# Nanobody substitutions at the surface of a VapC toxin

The target is a type II toxin-antitoxin system VapC family toxin from Bacteroidota.

Target sequence: MNYLLDTNILVGYVRDKQFSEKIRKDLNFPNADDLFGISVVSLGELRSLALRRKWGQPKKMDLKSLVEELIILDINSEDIIDKYAEIEAFSQNELAYKPLKTSARNMGKNDLWIAATASVTQAQLVTTDKDFDHLRDYYLDIYFIDVKNY

Starting nanobody, numbered sequentially along the chain: QVQLVESGGGSVQAGGSLRLSCAASGRGFKVYVVAWFRQAPGKERENVAVITPSGRPIYYAESVKGRFTISRDNAKNTVYLQMNSLKPEDTAVYYCAATKTLSDDNRNEEAYNYWGQGTQVTVSS

Predicted structure:
């Protein structure tokens, strides 16, 4: 698996035509030979958003079609669970053999699952969020998407 | 949604080889986890092998290690089970199964949403 998409990438893809065109062009998604995935936690977040924002049938079908192109990675994996714990300890600067060079961070729990999944699968994490930046070069290969240029 | 059809089953003498195929119809087969299961007469169905969407085998039953190889060709929407050095104990109906979720539960038959109809393999002494 080459790319893991975070929740905000999928939200932007469904909601913003220029954003989805950028993703398709830059990553050759979904027609590349590359494999794209999401964490099951992102799927839960997207379904919650669809309910809370009362998405109509066209947008629900767009989400369904998008997810059909993605590998779904469950968090029921000992490797991912262990990595979650390591990344959280590292982010809070409580991992003695690997000190954090910046201020300690409280990551969101779903972001920890997403980071752990990308780390274990060795996928590039595609994200619009700078909250993963302290993990660059330690745990993650980050493909950052700058929303100011869309 | 995917539909699965097994082929390549038949009768063979012990020590022989067979290659089973699991052909898929429908979009997105390349993102599915695929497994082979088998059920011998009077026995519970058991997992034989599991392959990831990327084509990496992640499980073989101990009884088949070194003799069976799972592989996939996503361009042809097909997963294979190459069965070498066949034994009478390999006699069973072989099923392919698929699911979209990759997890540690992929050895469990309850993880799989789509199933083929099965193909008979008979190994004689």
């Amino acid at each position: 698996m080459n790319y893991l998409l975070d929740t905000n990438i999928l939200v932007g893809y469904v909601r913003d035509k220029q954003f989805s065109e950028k993703i398709r062009k830059d990553l050759n998604f979904p027609n590349a030979d590359d494999l794209f995935g999401i964490s099951v936690v992102s799927l839960g977040e997207l379904r919650s958003l669809a309910l809370r924002r009362k998405w109509g049938q066209p947008k629900k079908m767009d989400l369904k079609s998008l997810v059909e192109e993605l590998i779904i990675l469950d968090i029921n994996s000992e490797d991912i669970i262990d990595k979650y714990a390591e990344i959280e300890a590292f982010s809070q600067n409580e991992l003695a053999y690997k000190p954090l060079k910046t201020s300690a961070r409280n990551m969101g729990k779903n972001d920890l699952w997403i980071a752990a999944t990308a780390s274990v699968t060795q996928a590039q994490l595609v994200t619009t969020d700078k909250d993963f930046d302290h993990l660059r070069d330690y745990y993650l290969d980050i493909y950052f998407i700058d929303v100011k240029n869309y | 949604q995917v539909q699965l059809v097994e082929s390549g089953g038949g009768s063979v003498q012990a020590g022989g080889s067979l290659r089973l195929s699991c052909a898929a119809s429908g979009r997105g087969f390349k993102v599915y986890v695929v497994a082979w299961f088998r059920q011998a007469p009077g026995k519970e169905r058991e997992n034989v092998a599991v392959i990831t969407p990327s084509g990496r085998p992640i499980y073989y039953a101990e009884s088949v290690k070194g003799r069976f190889t799972i592989s996939r060709d996503n361009a042809k929407n097909t997963v294979y089970l190459q069965m070498n050095s066949l034994k009478p104990e390999d006699t069973a109906v072989y099923y392919c199964a698929a699911t979209k979720t990759l997890s540690d539960d992929n050895r469990n038959e309850e993880a799989y949403n789509y199933w083929g109809q099965g193909t008979q393999v008979t190994v004689s002494s």

All structures and binding changes here are computed, with a structure prediction model judging each variant's interface, and none is measured.

## CDR1 and CDR3

The first step combines K30M in the nanobody's CDR1 with S103K in CDR3, and predicted affinity falls sharply. In the starting design, K30 hydrogen-bonds to the backbone of target A32 and rests against L35, while S103 lies against target D74. Methionine lacks lysine's hydrogen-bonding tip, but the variant cannot be placed reliably, and either substitution could be responsible.

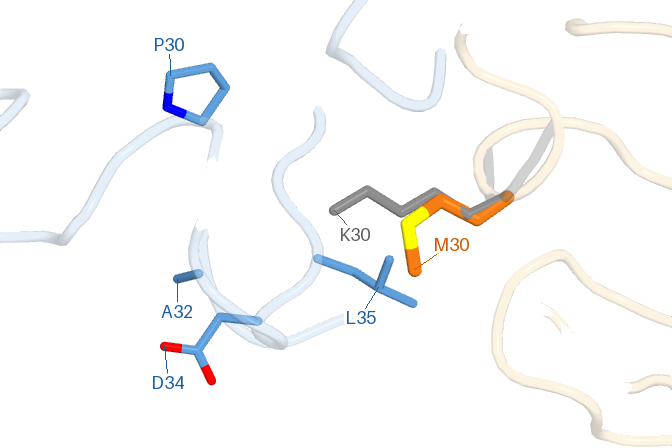
K30M overlaid on the earlier pose near target A32 and L35, with the old side chain gray, the new one orange and target residues blue. The close-ups each come from a single predicted structure, whose polar contacts are dashed; some don't hold up in repeat predictions, and the text doesn't count them.

With R27L, G28D and V31G, all in CDR1, the modelled interface deteriorates severely. R27 had formed a salt bridge with target E69, and V31 had covered target L70 and I71. No dependable pose remains, plausibly because the substitutions remove a positive charge and a hydrophobic contact while adding an acid near target E68.

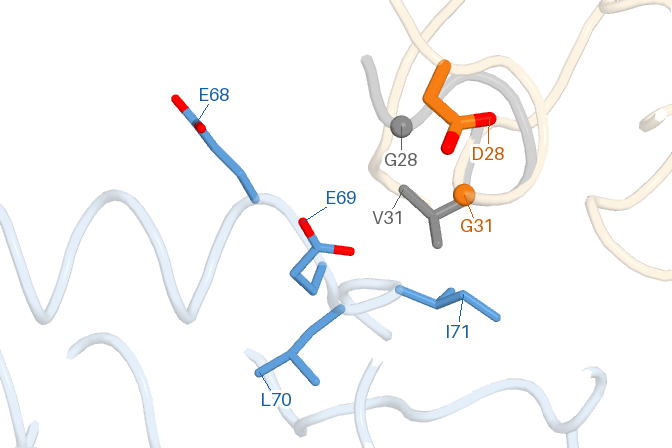
V31G and G28D overlaid on the earlier pose, with target E68, E69, L70 and I71.

D104G in CDR3 raises predicted affinity and gives a new best design so far. The aspartate lay against target N76 and S77 and bonded to the backbones of N76 and E78. Glycine keeps a backbone hydrogen bond to N76, and binder T101 gains contact with target I72, although R27's salt bridge disappears from this model. Shedding an acid near target D74 and E78, or gaining flexibility, may let the loop settle better.

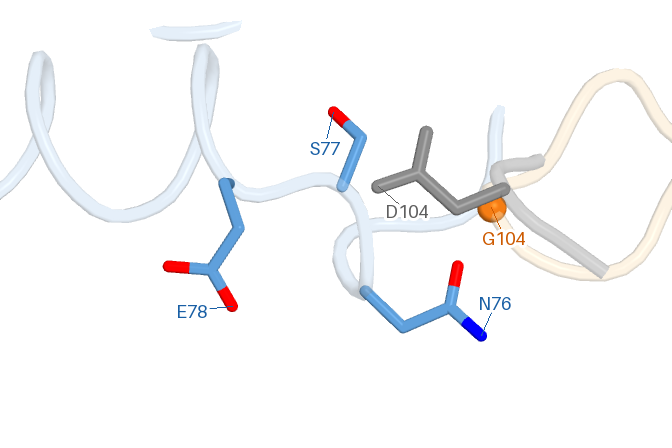
D104G beside target N76, S77 and E78.

## CDR2, CDR3 and the target's central strand

Adding R56D in CDR2 with T101I and D105N in CDR3 leaves computed binding essentially unchanged, so they are not kept. Position 56 makes no lasting contact with either residue. Isoleucine touches target I72 as threonine did, and asparagine preserves the hydrogen bond to target N76.

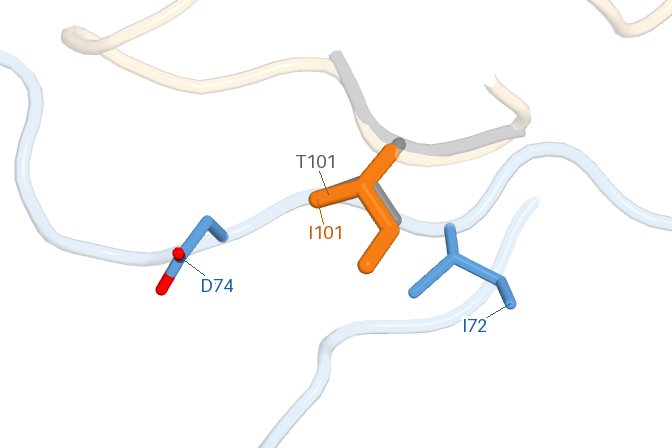
T101I with target I72 and D74.

The modelled interface improves with K100R, L102Q and D105N, and all three are carried forward. Like lysine, R100 lies against target I72 and hydrogen-bonds to the backbones of V67 and L70, though the bonds to E68 and I72 are lost. Q102 retains the backbone pairing with target I72 and D74, while N105 only grazes target N76. These contacts do not explain the gain, and no single substitution can take the credit.

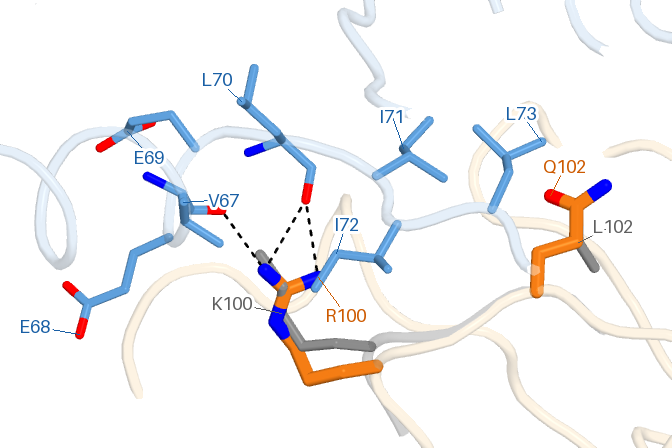
K100R and L102Q along target residues V67 to L73.

Next come P53W and S54R in CDR2, with Q102L in CDR3, and computed binding goes down steeply. P53 had rested on target I71, and S54 had brushed target M1 and L35. The model finds no convincing arrangement for the variant. Since leucine at 102 was accommodated earlier, the bulky CDR2 replacements are the likelier cause.

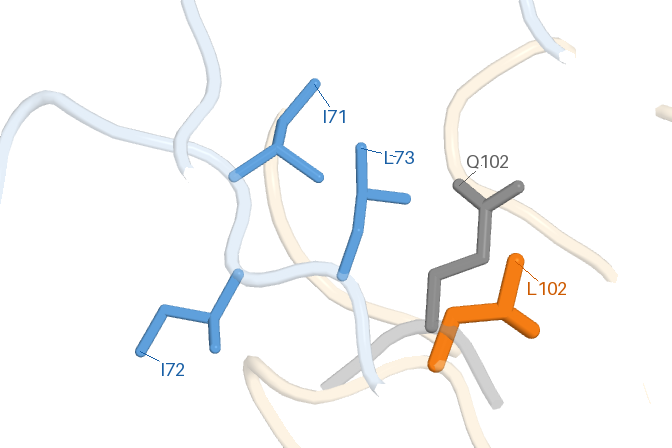
Q102L beside target I71, I72 and L73.

S103M with G104Y is expected to reduce affinity greatly. Serine sat against target D74 and glycine bonded through its backbone to target N76. The new complex is too uncertain to interpret, but larger side chains may crowd this close approach to the target's loop.

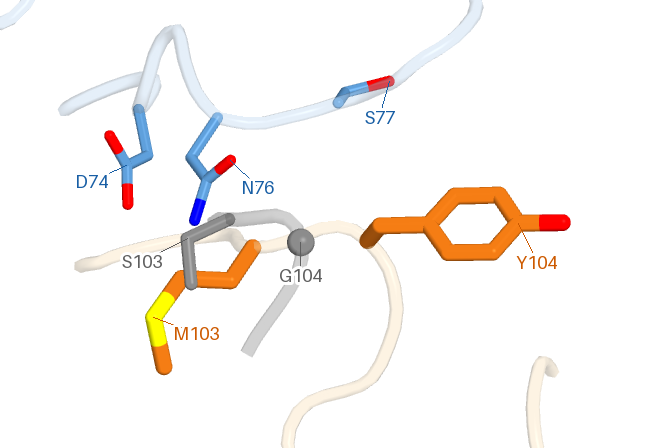
S103M and G104Y with target D74, N76 and S77.

R100E alone causes a large decrease in predicted affinity, and no trustworthy pose survives. Arginine donated hydrogen bonds to the backbones of target V67 and L70, where a helix ends. Glutamate's side chain cannot donate them, and its charge is probably unwelcome among backbone carbonyls and acidic neighbours.

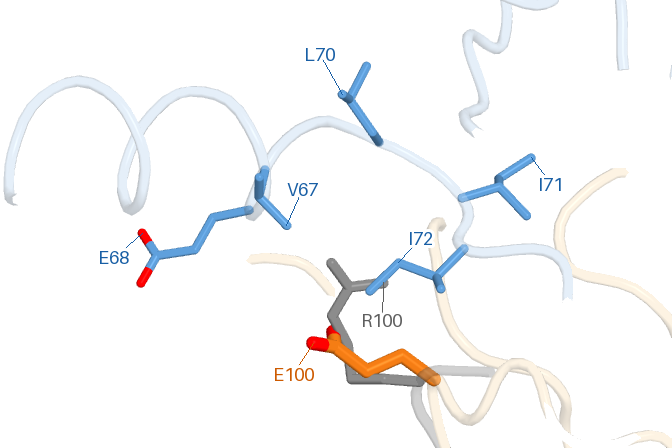
R100E overlaid on the earlier pose, with target V67, E68, L70, I71 and I72.

## The hydrophobic patch and the N76 loop

Predicted affinity falls when V31I is paired with N105Q. Isoleucine keeps valine's contacts with target L70 and I71 and also reaches E69, while position 105 still just skims target N76. Binder K30 gains contacts with target A32 and D34, and binder R100 with E68. The loss has no evident explanation here, a reminder that more contact need not mean a better fit.

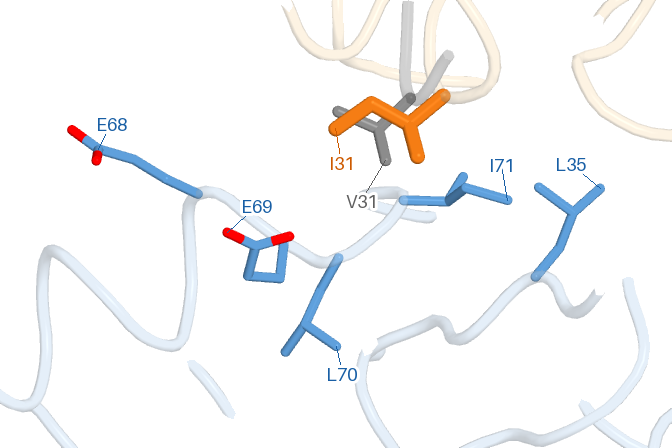
V31I among target L35, E69, L70 and I71.

With G104N, computed binding goes down substantially. Asparagine bonds to the backbone of target N76 and lies against that residue, and binder K30 gains a bond to target D34, but binder T101 loses its contact with target I72. Aspartate also fared worse than glycine, so size or backbone geometry may matter more than charge here.

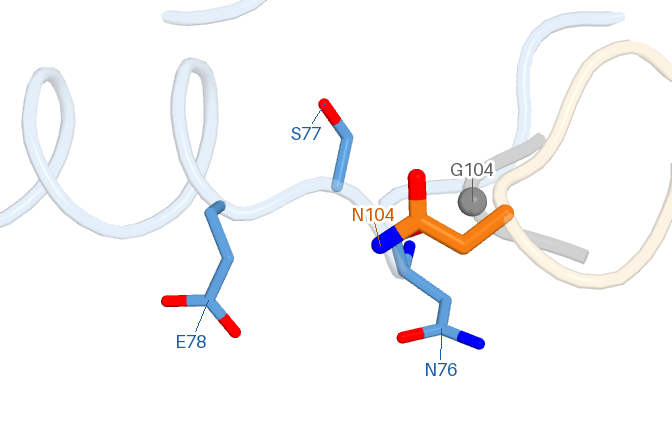
G104N with target N76, S77 and E78.

Q102Y makes the modelled interface deteriorate drastically, leaving the nanobody's position uncertain. Both leucine and glutamine allowed the backbone at 102 to pair with target I72 and D74. A rigid aromatic ring may not fit while that pairing is maintained.

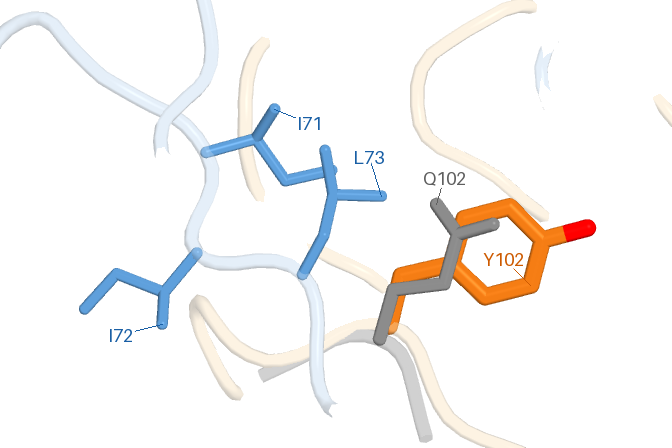
Q102Y alongside target I71, I72 and L73.

Predicted affinity decreases with T101S. Threonine lay against target I72 and D74, whereas serine makes only a glancing contact with I72. The missing methyl group probably supplied useful packing, which fits the earlier tolerance of isoleucine, another branched side chain.

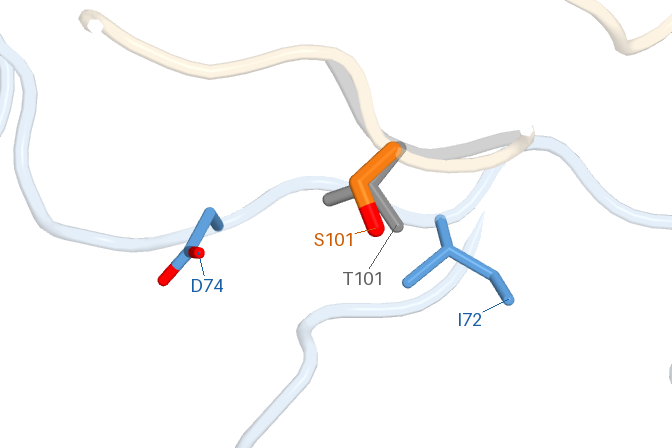
T101S next to target I72 and D74.

## The acidic helix end and the flanking loops

R27E is expected to reduce affinity. In the best design so far, R27 again forms its salt bridge with target E69, and glutamate makes no persistent contact in its place. The reversal likely trades attraction for repulsion.

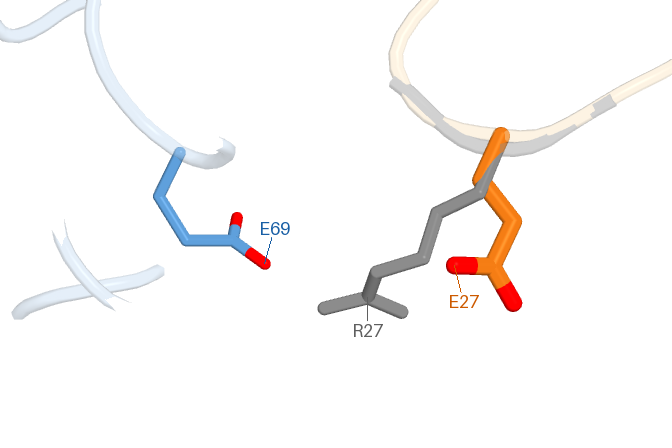
R27E with target E69.

Combining R27S, V31L and S103R sends computed binding far down, with no credible binding mode. Serine cannot form the salt bridge with target E69, leucine changes the shape presented to target L70 and I71, and arginine adds bulk beside target D74. Their separate effects cannot be untangled.

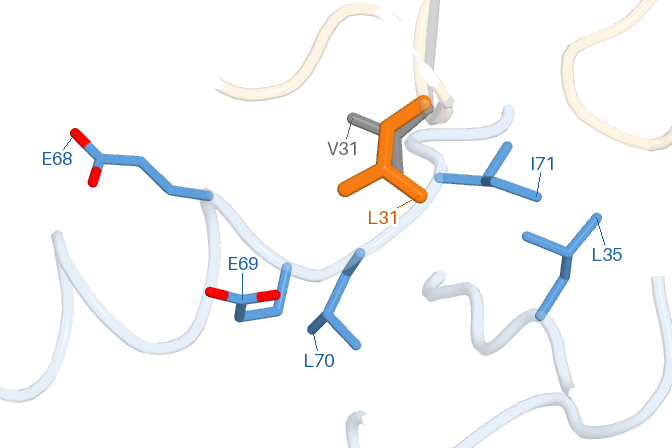
V31L overlaid on the earlier pose, with target L35, E69, L70 and I71.

For S103Y with G104S, predicted affinity drops heavily. The former contacts with target D74 and N76 give way to an unresolved pose. Tyrosine is much the larger change and may be the obstacle, but serine at 104 is not tested alone.

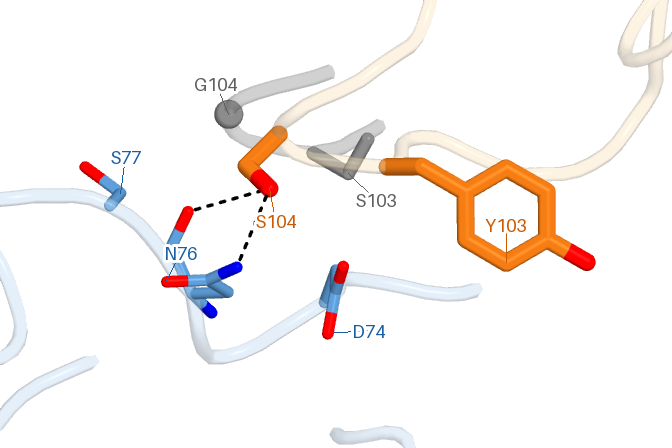
S103Y and G104S near target D74, N76 and S77.

G28N with G104A increases predicted affinity, and this variant becomes the best design so far. Where G28 had no stable contact, asparagine hydrogen-bonds to target E69 and the backbone of E68. Alanine keeps the backbone bond to target N76 and adds close contact with N76 and S77. Binder K30 also gains a bond to the backbone of target D34. A neutral donor seems suited to the acidic helix end, and a methyl group to the tight loop, though either could account for the gain.

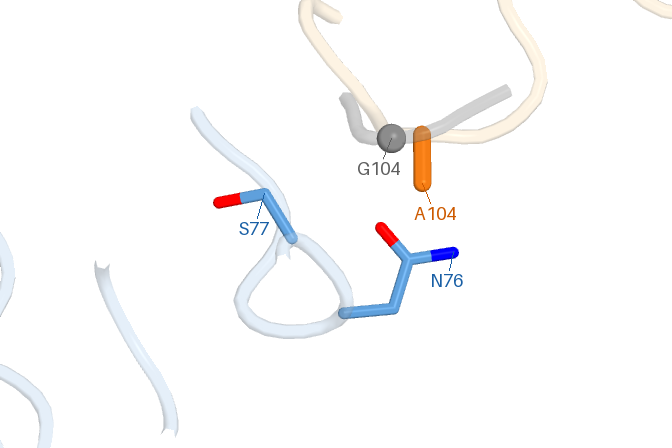
G104A beside target N76 and S77.

The modelled interface deteriorates greatly with R27K, R100L and T101K, and no reliable pose emerges. Lysine at 27 keeps the charge that paired with target E69, but leucine cannot replace R100's side-chain bonds to target V67 and L70. Lysine at 101 also puts a long, charged chain where threonine lightly touched target V40, I72 and D74. Any of these could contribute.

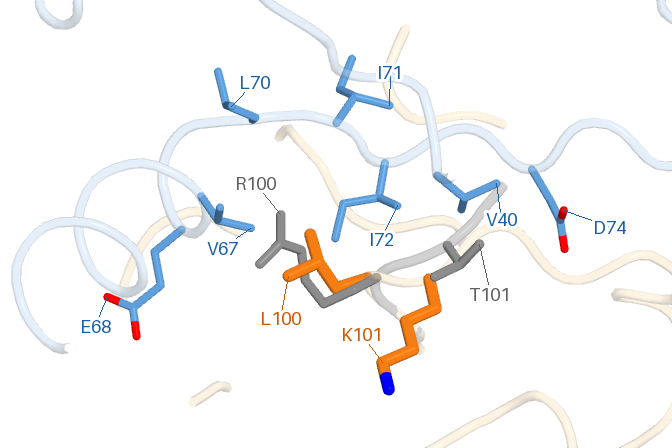
R100L and T101K overlaid on the earlier pose, with target V40, V67, L70, I72 and D74.

K30R, T101M and S103T together bring a large fall in predicted affinity. R30 keeps the bond to the backbone of target D34 and adds one to N31, exchanging contact with L35 for A32. M101 lies against target I72 and D74, and T103 stays against D74. However, binder A104 loses its bond and contact with target N76, suggesting that the substitutions displace this part of CDR3.

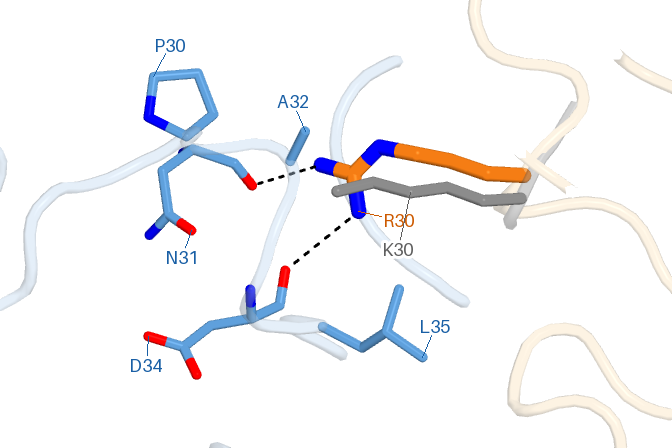
K30R among target N31, A32, D34 and L35.

## What the target wants from a binder

The best design overall carries G28N, K100R, L102Q, D104A and D105N. Its interface is modelled with confidence, and its predicted affinity is far above that of the starting nanobody.

Its sequence is: QVQLVESGGGSVQAGGSLRLSCAASGRNFKVYVVAWFRQAPGKERENVAVITPSGRPIYYAESVKGRFTISRDNAKNTVYLQMNSLKPEDTAVYYCAATRTQSANNRNEEAYNYWGQGTQVTVSS

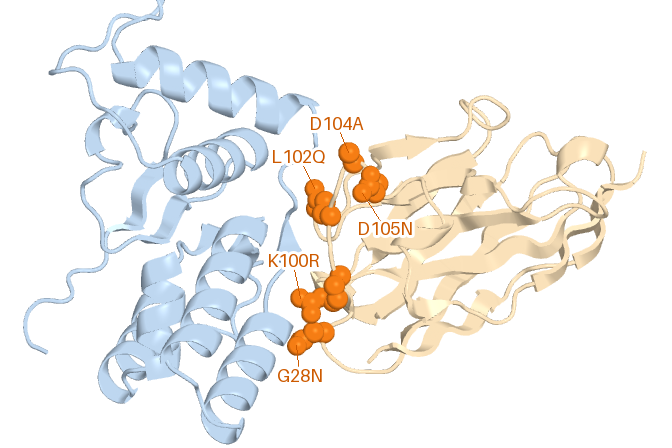
The whole final complex, with the target pale blue, the binder pale orange and side chains that differ from the start as orange spheres.

The predictions favor a CDR3 that follows target I72 through S77 closely. Binder position 100 suits a long, positive donor, arginine or lysine, directed at the backbones of target V67 and L70. Position 101 suits a branched residue such as threonine, and 102 needs to preserve backbone pairing with target I72 and D74, as glutamine and leucine do. The favored residues beyond it are small: serine at 103, and alanine or glycine at 104.

In CDR1, the predictions favor R27 and N28 facing the target's acidic E68 and E69, with K30 reaching target D34 and L35. Binder V31 and P53 provide compact hydrophobic cover for target L70 and I71.

The clearest things to avoid, each tested alone, are glutamate at binder 27 or 100, serine at 101, tyrosine at 102 and asparagine at 104. Larger residues at 31, 53, 54 and 103 also accompany predicted losses, but only in combinations, so those cautions are less certain.